The starting design is a helical minibinder of 76 residues that rests its first two helices against the ferric uptake regulation protein from Helcococcus.

Target sequence: MDILKDKGLKSTKTRTKILNLLKENSPLTAEQIYEHLMDSNIKLSSIYRNLAIFVDENIVIKSVGFDNISYYQLNTDHHKHQIVCTNCNKVVMIENCPLHEIEKDLEKSTGFKIMSHSFEFSGLCEDCQNTNK

Starting binder: SRRMAIIDRNIQRLVRVAPEAADALFDEYISIVRQPGATQNPAKVRRVEEIARQFGPEAAAINREFIRELARLEAQ

Backbone model:
Amino acid sequence: MDILKDKGLKSTKTRTKILNLLKENSPLTAEQIYEHLMDSNIKLSSIYRNLAIFVDENIVIKSVGFDNISYYQLNTDHHKHQIVCTNCNKVVMIENCPLHEIEKDLEKSTGFKIMSHSFEFSGLCEDCQNTNK
Amino acid sequence: SRRMAIIDRNIQRLVRVAPEAADALFDEYISIVRQPGATQNPAKVRRVEEIARQFGPEAAAINREFIRELARLEAQ
């Protein structure tokens, strides 16, 4: 299935390379995408523009991490969220988004179609809990 | 890092108004944030100002805000 064609987007080499990269490596910042694709002679500005299009079409999820940088991943049921330790900055990824049922309930009660969500957790990792009991 | 967040935000702004400026400035911005105190280096600041000026007043304004944001962060 060609997700670009389904959204009415022209299937370019640049767009295909970005989506294939995110399928295999996710989530990534725009800088990380640029670094992975440097050998393909793709301009940084082209990466940013196509990511914005993909977010608008709900092909890609954009989230802002605790470092305030934008991260990008494919919009699938397997998209990831992070937990960060506020003391040592250790990051753990939550592999499956838990919000499916909650979003269904919210659509019903508000009449909105929910197209995206953003959440991350913060707390103390096991090591930092043991250090400062 | 907070420094990388400043780059990410301002490059997004540049891409909207002057994508060629974003392409020309990105590596310079990376170089600046990797060197603590680089916003106090007149040669580095002049270099990015000259590059941004070549792409018009909107790019120049965004570059000026990038330098100000980074300098405020370094002063904290």

Every structure and binding outcome here is a computer prediction, and none has been measured in an experiment.

The binder's first helix lies across the target's Y48, meeting it with D8, I11, Q12 and V15, while its M4 and A5 reach the target's I69 and N68. From the second helix, D23 hydrogen-bonds to the target's L44 and S45, and F26 sits against the target's E31, Y34 and L44. All mutations are in the binder, and each mutant is built from the best design so far and compared with it.

The first mutant is D23T. The original aspartate leans on the target's K43 and hydrogen-bonds to its S45 side chain and the backbone of L44 and S45. The modelled interface deteriorates sharply, and the binder can no longer be placed with confidence. A carboxylate suits exposed backbone amides at the start of a helix, and neutral, branched threonine is probably a poor substitute. The starting design stays.

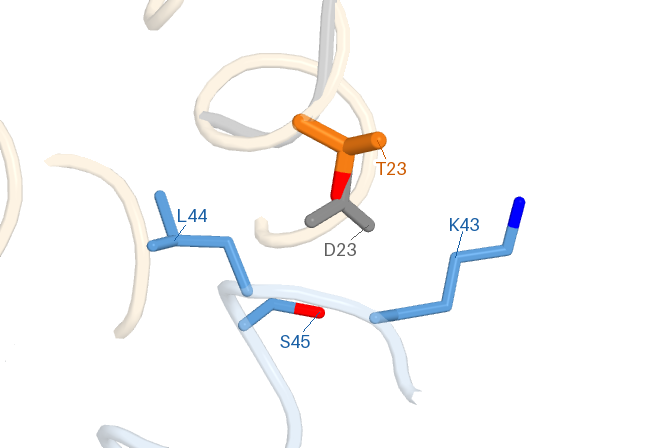
D23T beside the target's K43, L44 and S45, with the old side chain in gray, the new one in orange and target residues in blue. In every panel, a dashed line is a polar contact in that particular model; the text counts only contacts that most of the models share.

Next come D8V, D23L, F26Y and R34S together. D8 hydrogen-bonds to the target's Y48 and S70, D23 holds its L44 and S45, F26 touches its E31, Y34 and L44, and R34 only grazes its E31. The combination is predicted to diminish binding greatly and is dropped. No reliable pose emerges. Replacing two hydrogen-bonding aspartates with hydrocarbon side chains is a plausible cause, though the four mutations cannot be separated.

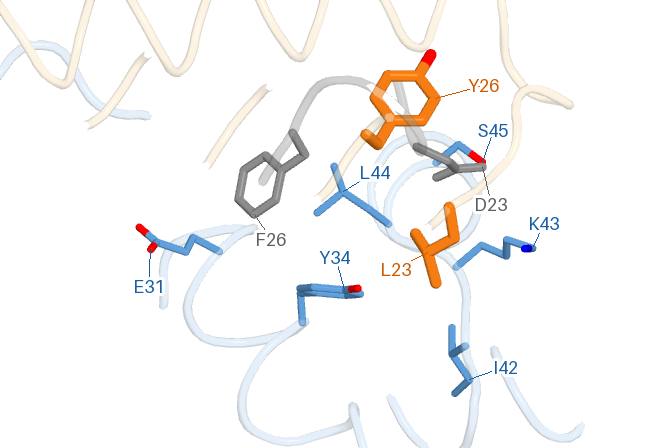
F26Y and D23L near the target's E31, Y34, K43, L44 and S45.

F26L and T39S shrink the side chain lying against the target's E31, Y34 and L44 and alter a loop residue with no lasting target contact. The modelled interface improves, making this the best design so far. L26 now touches the target's L44 and S45, and salt bridges form from the binder's R16 and D23 to the target's D56 and R49, respectively. Some packing is lost, including M4 against the target's I69. The smaller side chain may let the binder settle where those charges can pair, although T39S could contribute too.

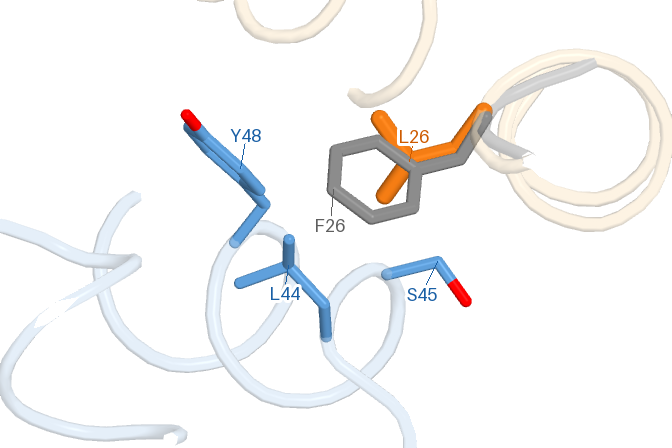
F26L with the target's L44, S45 and Y48.

With both mutations carried forward, D8L replaces the aspartate that hydrogen-bonds to the target's Y48 and S70 and rests against its Y48 and I69. Predicted binding diminishes steeply, so D8 stays. The mutant has no dependable placement. Leucine resembles aspartate in shape but has no oxygens on its side chain, which suggests that the hydrogen bonds are what matter here.

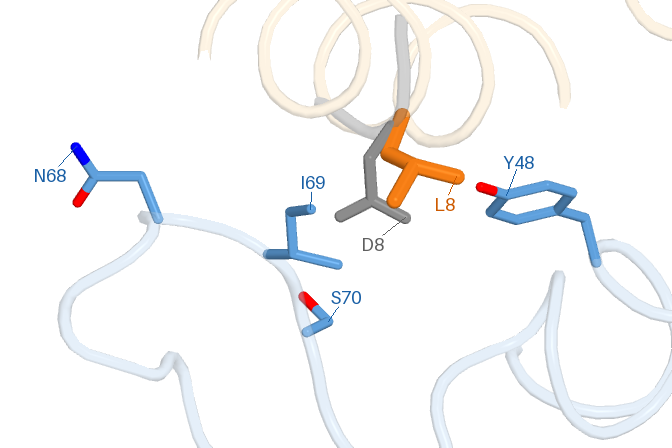
D8L among the target's Y48, N68, I69 and S70.

I11L and V15M change neighboring turns of the first helix, where both old residues touch the target's Y48 and V15 also meets its R49. The modelled interface deteriorates badly, and the pair is discarded. There is no trustworthy pose to inspect. The longer methionine may crowd a snug spot, but this mutant alone cannot tell the two mutations apart.

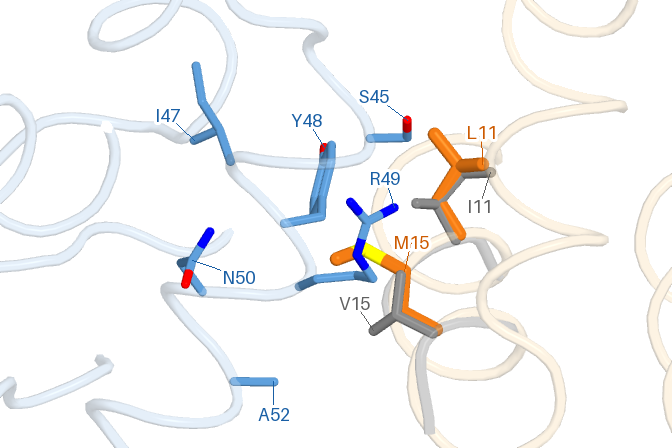
V15M and I11L facing the target's S45, Y48, R49 and A52.

Another pair, D8I and D23N, changes the binder's link to the target's Y48 and S70 along with the aspartate that now engages the target's S45 and R49. A large drop in binding is predicted, and both aspartates remain. Again the binder's position is uncertain. Isoleucine cannot make D8's hydrogen bonds and asparagine lacks the charge for D23's salt bridge, so either loss could be responsible.

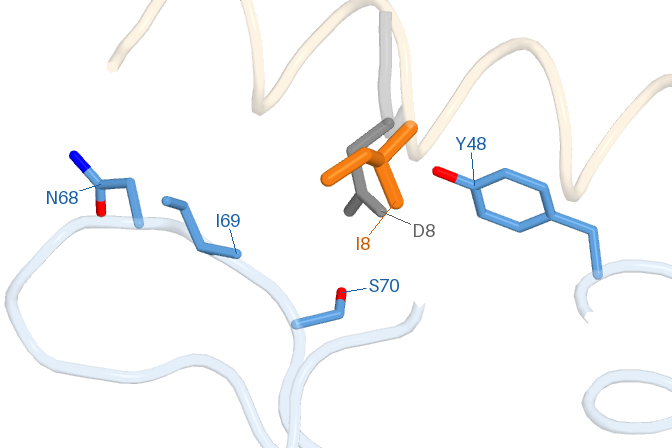
D8I next to the target's Y48, N68, I69 and S70.

A5R puts a long, positive side chain where alanine touches the target's N68. It is predicted to boost binding and joins the best design so far. Arginine keeps that same contact, and the gains appear elsewhere: the backbones of the binder's V15, A18 and P19 now hydrogen-bond to the target's R49. Meanwhile D23 loses its bond to the target's S45, and L26 leaves the target's L44. Free carbonyls at the end of a helix are good partners for an arginine like R49 and may explain the gain, but the contacts do not show how A5R brings this about.

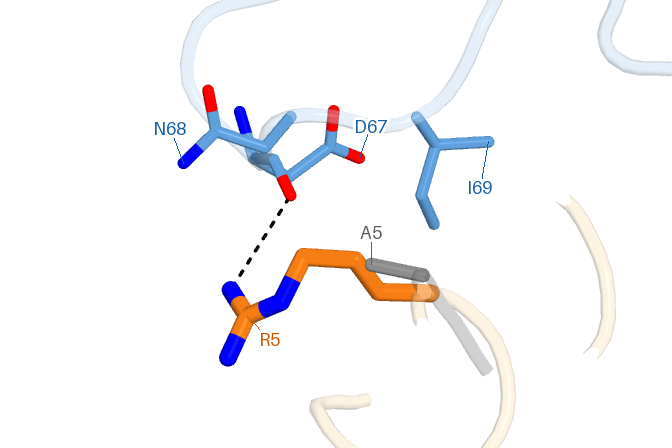
A5R alongside the target's D67, N68 and I69.

D8N, R16P, E20S and R34Q all alter residues in contact. D8 bonds to the target's Y48 and S70, R16 pairs with its D56, E20 rests on its R49, and R34 now forms a salt bridge with its E31 while touching its L44. The modelled interface deteriorates severely, and none of the four is kept. No convincing pose is found. Two salt bridges become impossible, D8 loses its charge and proline may distort the first helix, so several causes are plausible.

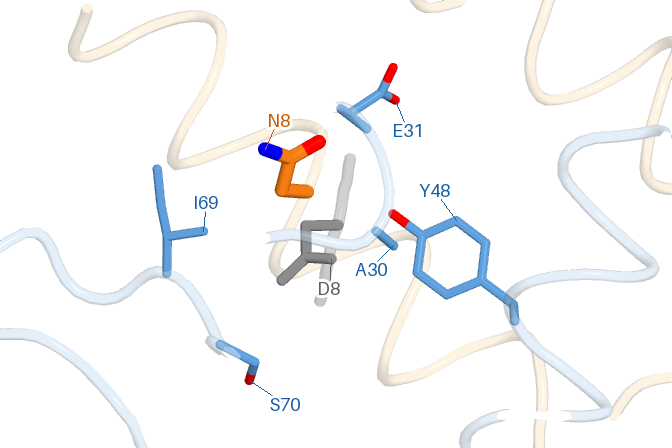
D8N with the target's E31, Y48, I69 and S70.

The following mutant combines E20A, A21E, L26F and A38V. E20 touches the target's R49 and L26 its S45, while neither alanine has a steady partner. Predicted binding is about the same, and the mutations are not adopted. The restored phenylalanine meets the target's S45 and R49, A20 only brushes that arginine, and V15 loses its backbone bond to it. In this setting, binder position 26 seems able to take either hydrophobic residue.

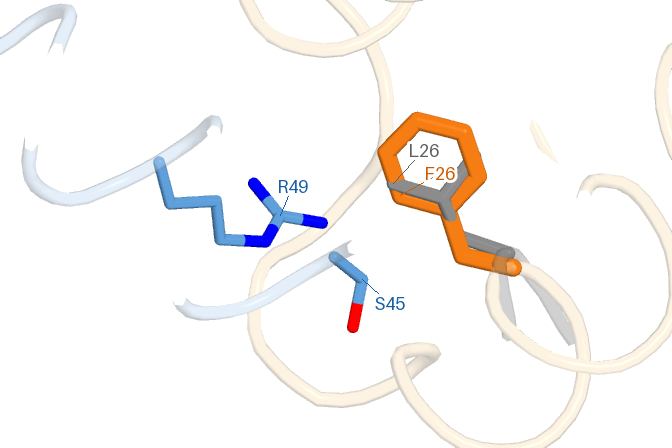
L26F beside the target's S45 and R49.

M4L swaps one hydrophobic side chain for another at a position that now lies against the target's E31. The swap is predicted to diminish binding substantially, and methionine stays. The mutant cannot be docked with any certainty. Methionine's reach and flexibility may fit where branched leucine does not, but its contact hardly explains so large an effect.

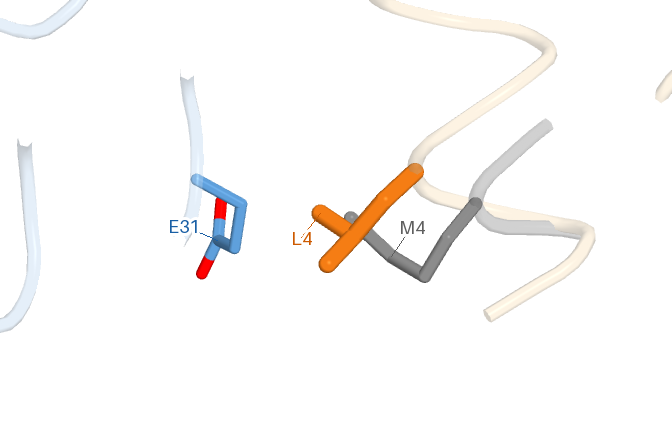
M4L near the target's E31.

S1N, R16S, P19A and R34E arrive as a set. S1 skims the target's I69, R16 pairs with its D56, P19 offers a backbone bond to its R49, and R34 meets its E31 and L44. The modelled interface deteriorates markedly, and the set is rejected. A19 preserves the backbone bond, but N1 and S16 have no steady partners, and E34 brings a negative charge close to the target's E31. D8 also loses its bond to the target's S70 backbone, amid other rearranged hydrogen bonds. Losing one salt bridge and turning another into a repulsion is the likeliest explanation, though neither change is tested alone.

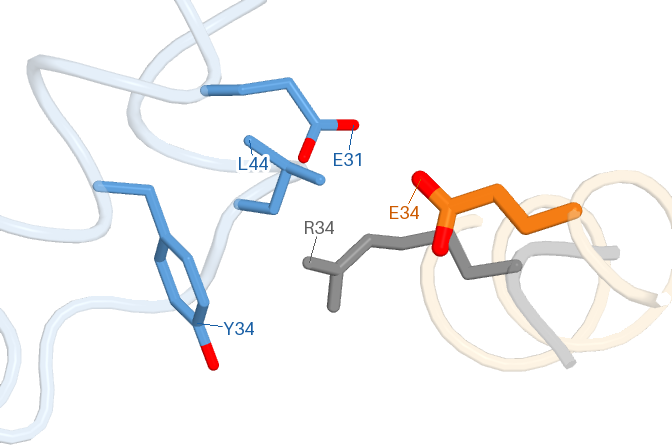
R34E opposite the target's E31, Y34 and L44.

A75R changes a fourth-helix alanine that makes no regular contact with the target. The modelled interface is essentially unchanged, so alanine is retained. The arginine finds no partner either, presumably because it is too far away.

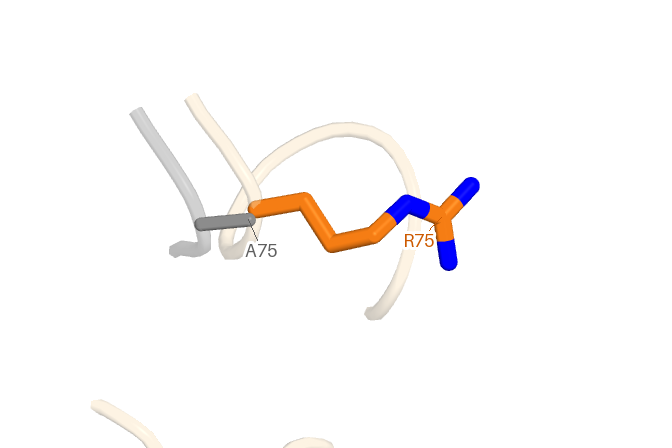
A75R, with no target residue close enough to draw.

In the second helix, I30M replaces an isoleucine nestled against the target's L44 and S45. Predicted binding diminishes a great deal, and I30 stays. Methionine makes only glancing contact with the target's E31 and L44. The binder's D23 regains the target's S45 and L26 regains the target's L44, but the backbone bonds from V15, A18 and P19 to the target's R49 all disappear. Compact, branched isoleucine may seat the binder at the angle those distant bonds need.

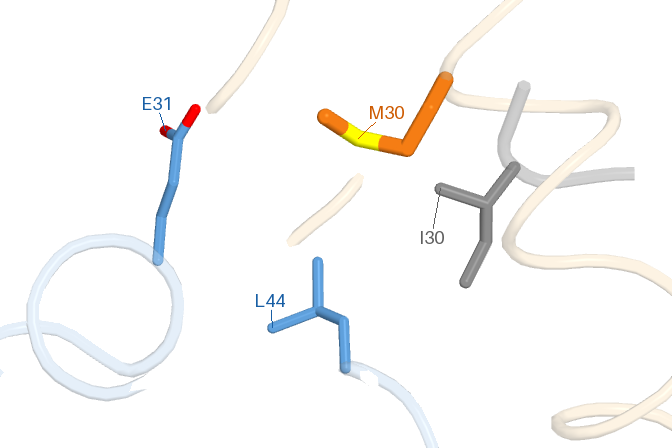
I30M with the target's E31 and L44.

E20T, A21E, R46A and Q54R modify the loop after the first helix and two sites in the third. Of the old residues, only E20 steadily touches the target, at R49. Binding is predicted to hold about level, and the best design so far stands. T20 just grazes that arginine and the others remain out of contact, suggesting that the side chain at binder position 20 contributes little.

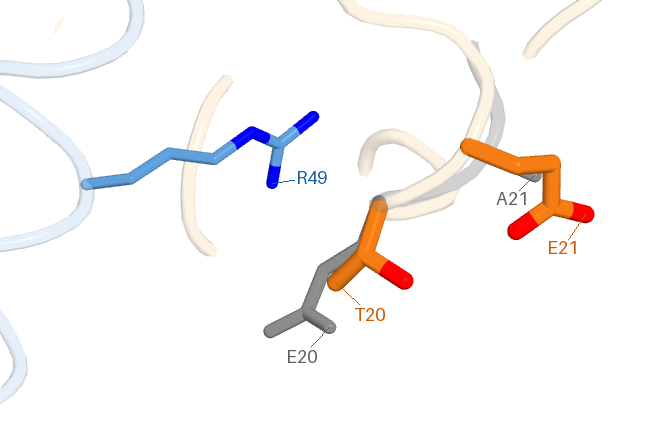
E20T and A21E near the target's R49.

D27Y puts an aromatic ring in place of an aspartate that touches the target's K43 and hydrogen-bonds to both the backbone and side chain of its S45. The modelled interface deteriorates drastically, and the aspartate is kept. No credible pose remains. Tyrosine is probably too bulky for this polar spot and cannot reproduce the carboxylate's hold on the start of the target helix.

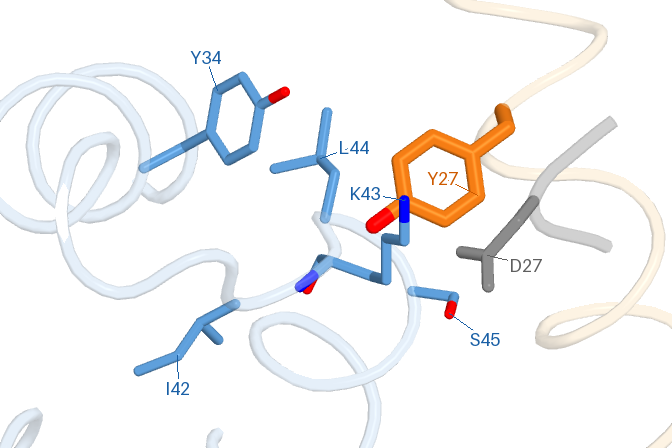
D27Y among the target's Y34, K43, L44 and S45.

R5A, E20P, A38F and L73A span much of the binder. R5 touches the target's N68 and E20 its R49, while A38 and L73 have no consistent target contact. Together they are predicted to boost binding, and all four enter the best design so far. A5 still meets the target's N68, P20 scarcely reaches its R49, and F38 and A73 stay off the interface. D23 packs less against the target's R49 but keeps the salt bridge. These contacts do not explain the gain. Proline might stiffen the loop around that arginine, but no mutation is isolated. Evidently the backbone bonds that appeared with A5R can persist without it.

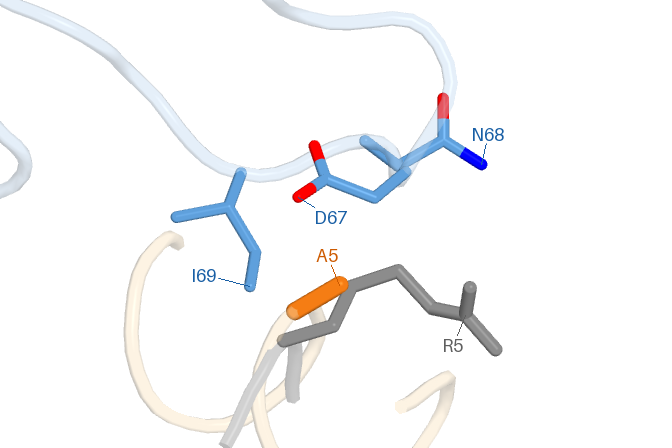
R5A alongside the target's D67, N68 and I69.

A22Q enlarges a residue just before the second helix that has no steady partner on the target. The modelled interface neither improves nor deteriorates appreciably, and A22 remains. Glutamine also makes no lasting contact, which probably explains the indifference.

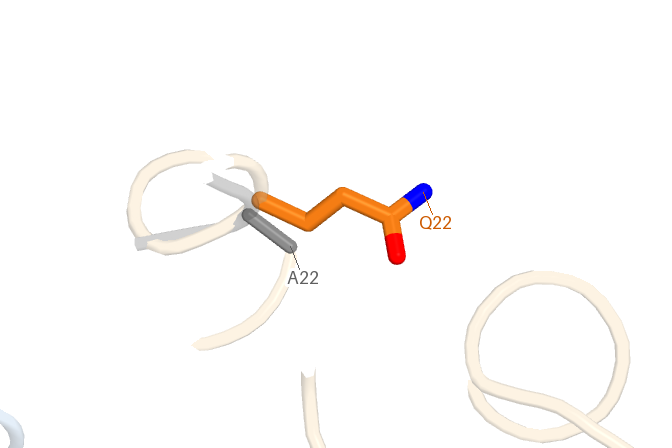
A22Q, with no target residue near enough to show.

G56E adds a charged side chain to a binder loop that does not engage the target. Predicted binding hardly moves, and the mutation is left out. The glutamate appears too remote to pair with anything across the interface.

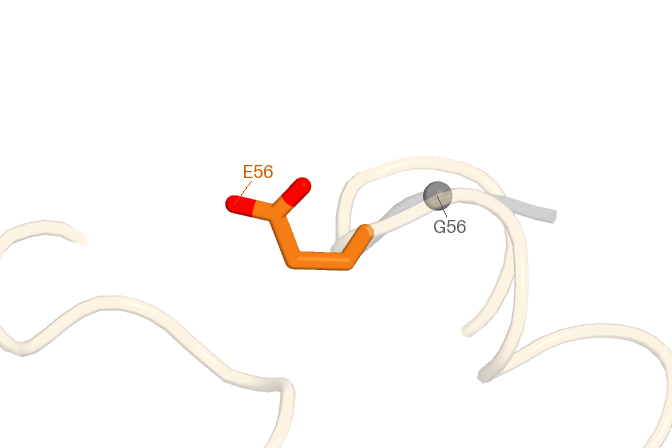
G56E, with no target residue within drawing distance.

S1N and I11L change the binder's tip, which brushes the target's D67, and an isoleucine lying on the target's Y48. The modelled interface is much as before, so neither is adopted. N1 has no steady contact, while L11 keeps the packing against the tyrosine. This tolerance points toward V15M as the trouble in the earlier pairing with I11L, although the surrounding design has since changed.

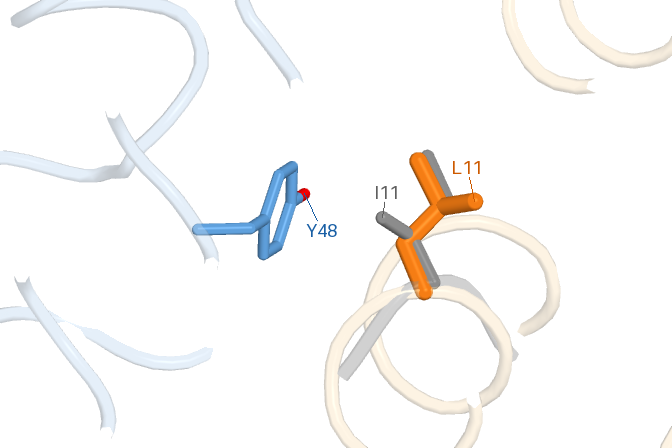
I11L against the target's Y48.

The best design overall is the one produced by R5A, E20P, A38F and L73A. It differs from the start by E20P, F26L, A38F, T39S and L73A, with position 5 back at alanine. Its modelled interface is greatly improved over the starting one and is predicted with confidence.

Final binder: SRRMAIIDRNIQRLVRVAPPAADALLDEYISIVRQPGFSQNPAKVRRVEEIARQFGPEAAAINREFIRELARAEAQ

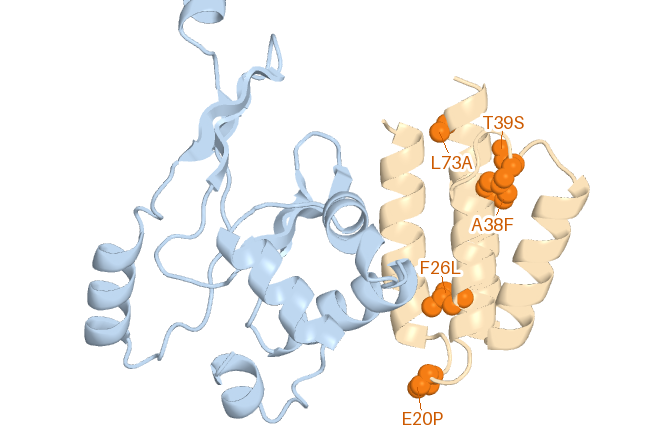
The final complex, with the target in pale blue, the binder in pale orange and side chains that differ from the start as orange spheres.

For this target, the predictions favor a first helix that surrounds the target's Y48 with both polar and hydrophobic partners. Binder position 8 wants aspartate, bonding to that tyrosine and the target's S70 backbone; every mutant replacing it fares far worse, including D8L alone. The binder's Q12 adds hydrogen bonds to the target's K62 and S70. Isoleucine or leucine serves at binder position 11, while valine at 15 and methionine at 4 are the safer choices.

The predictions also favor enclosing the target's R49 with the binder's D23 and the backbones of V15, A18 and P19. Along the binder's second helix, the target's L44 and S45 are best met by a hydrophobic residue at 26, aspartate at 27 and isoleucine at 30. Arginines at binder positions 16 and 34 complete the interface by pairing with the target's D56 and E31.

The changes to avoid, by these predictions, are neutral or bulky replacements for the three interface aspartates, the loss or reversal of those arginine charges, and even mild-looking swaps such as M4L and I30M. Binder positions away from the target, such as 22, 56 and 75, accept the substitutions tried with little change in expected binding.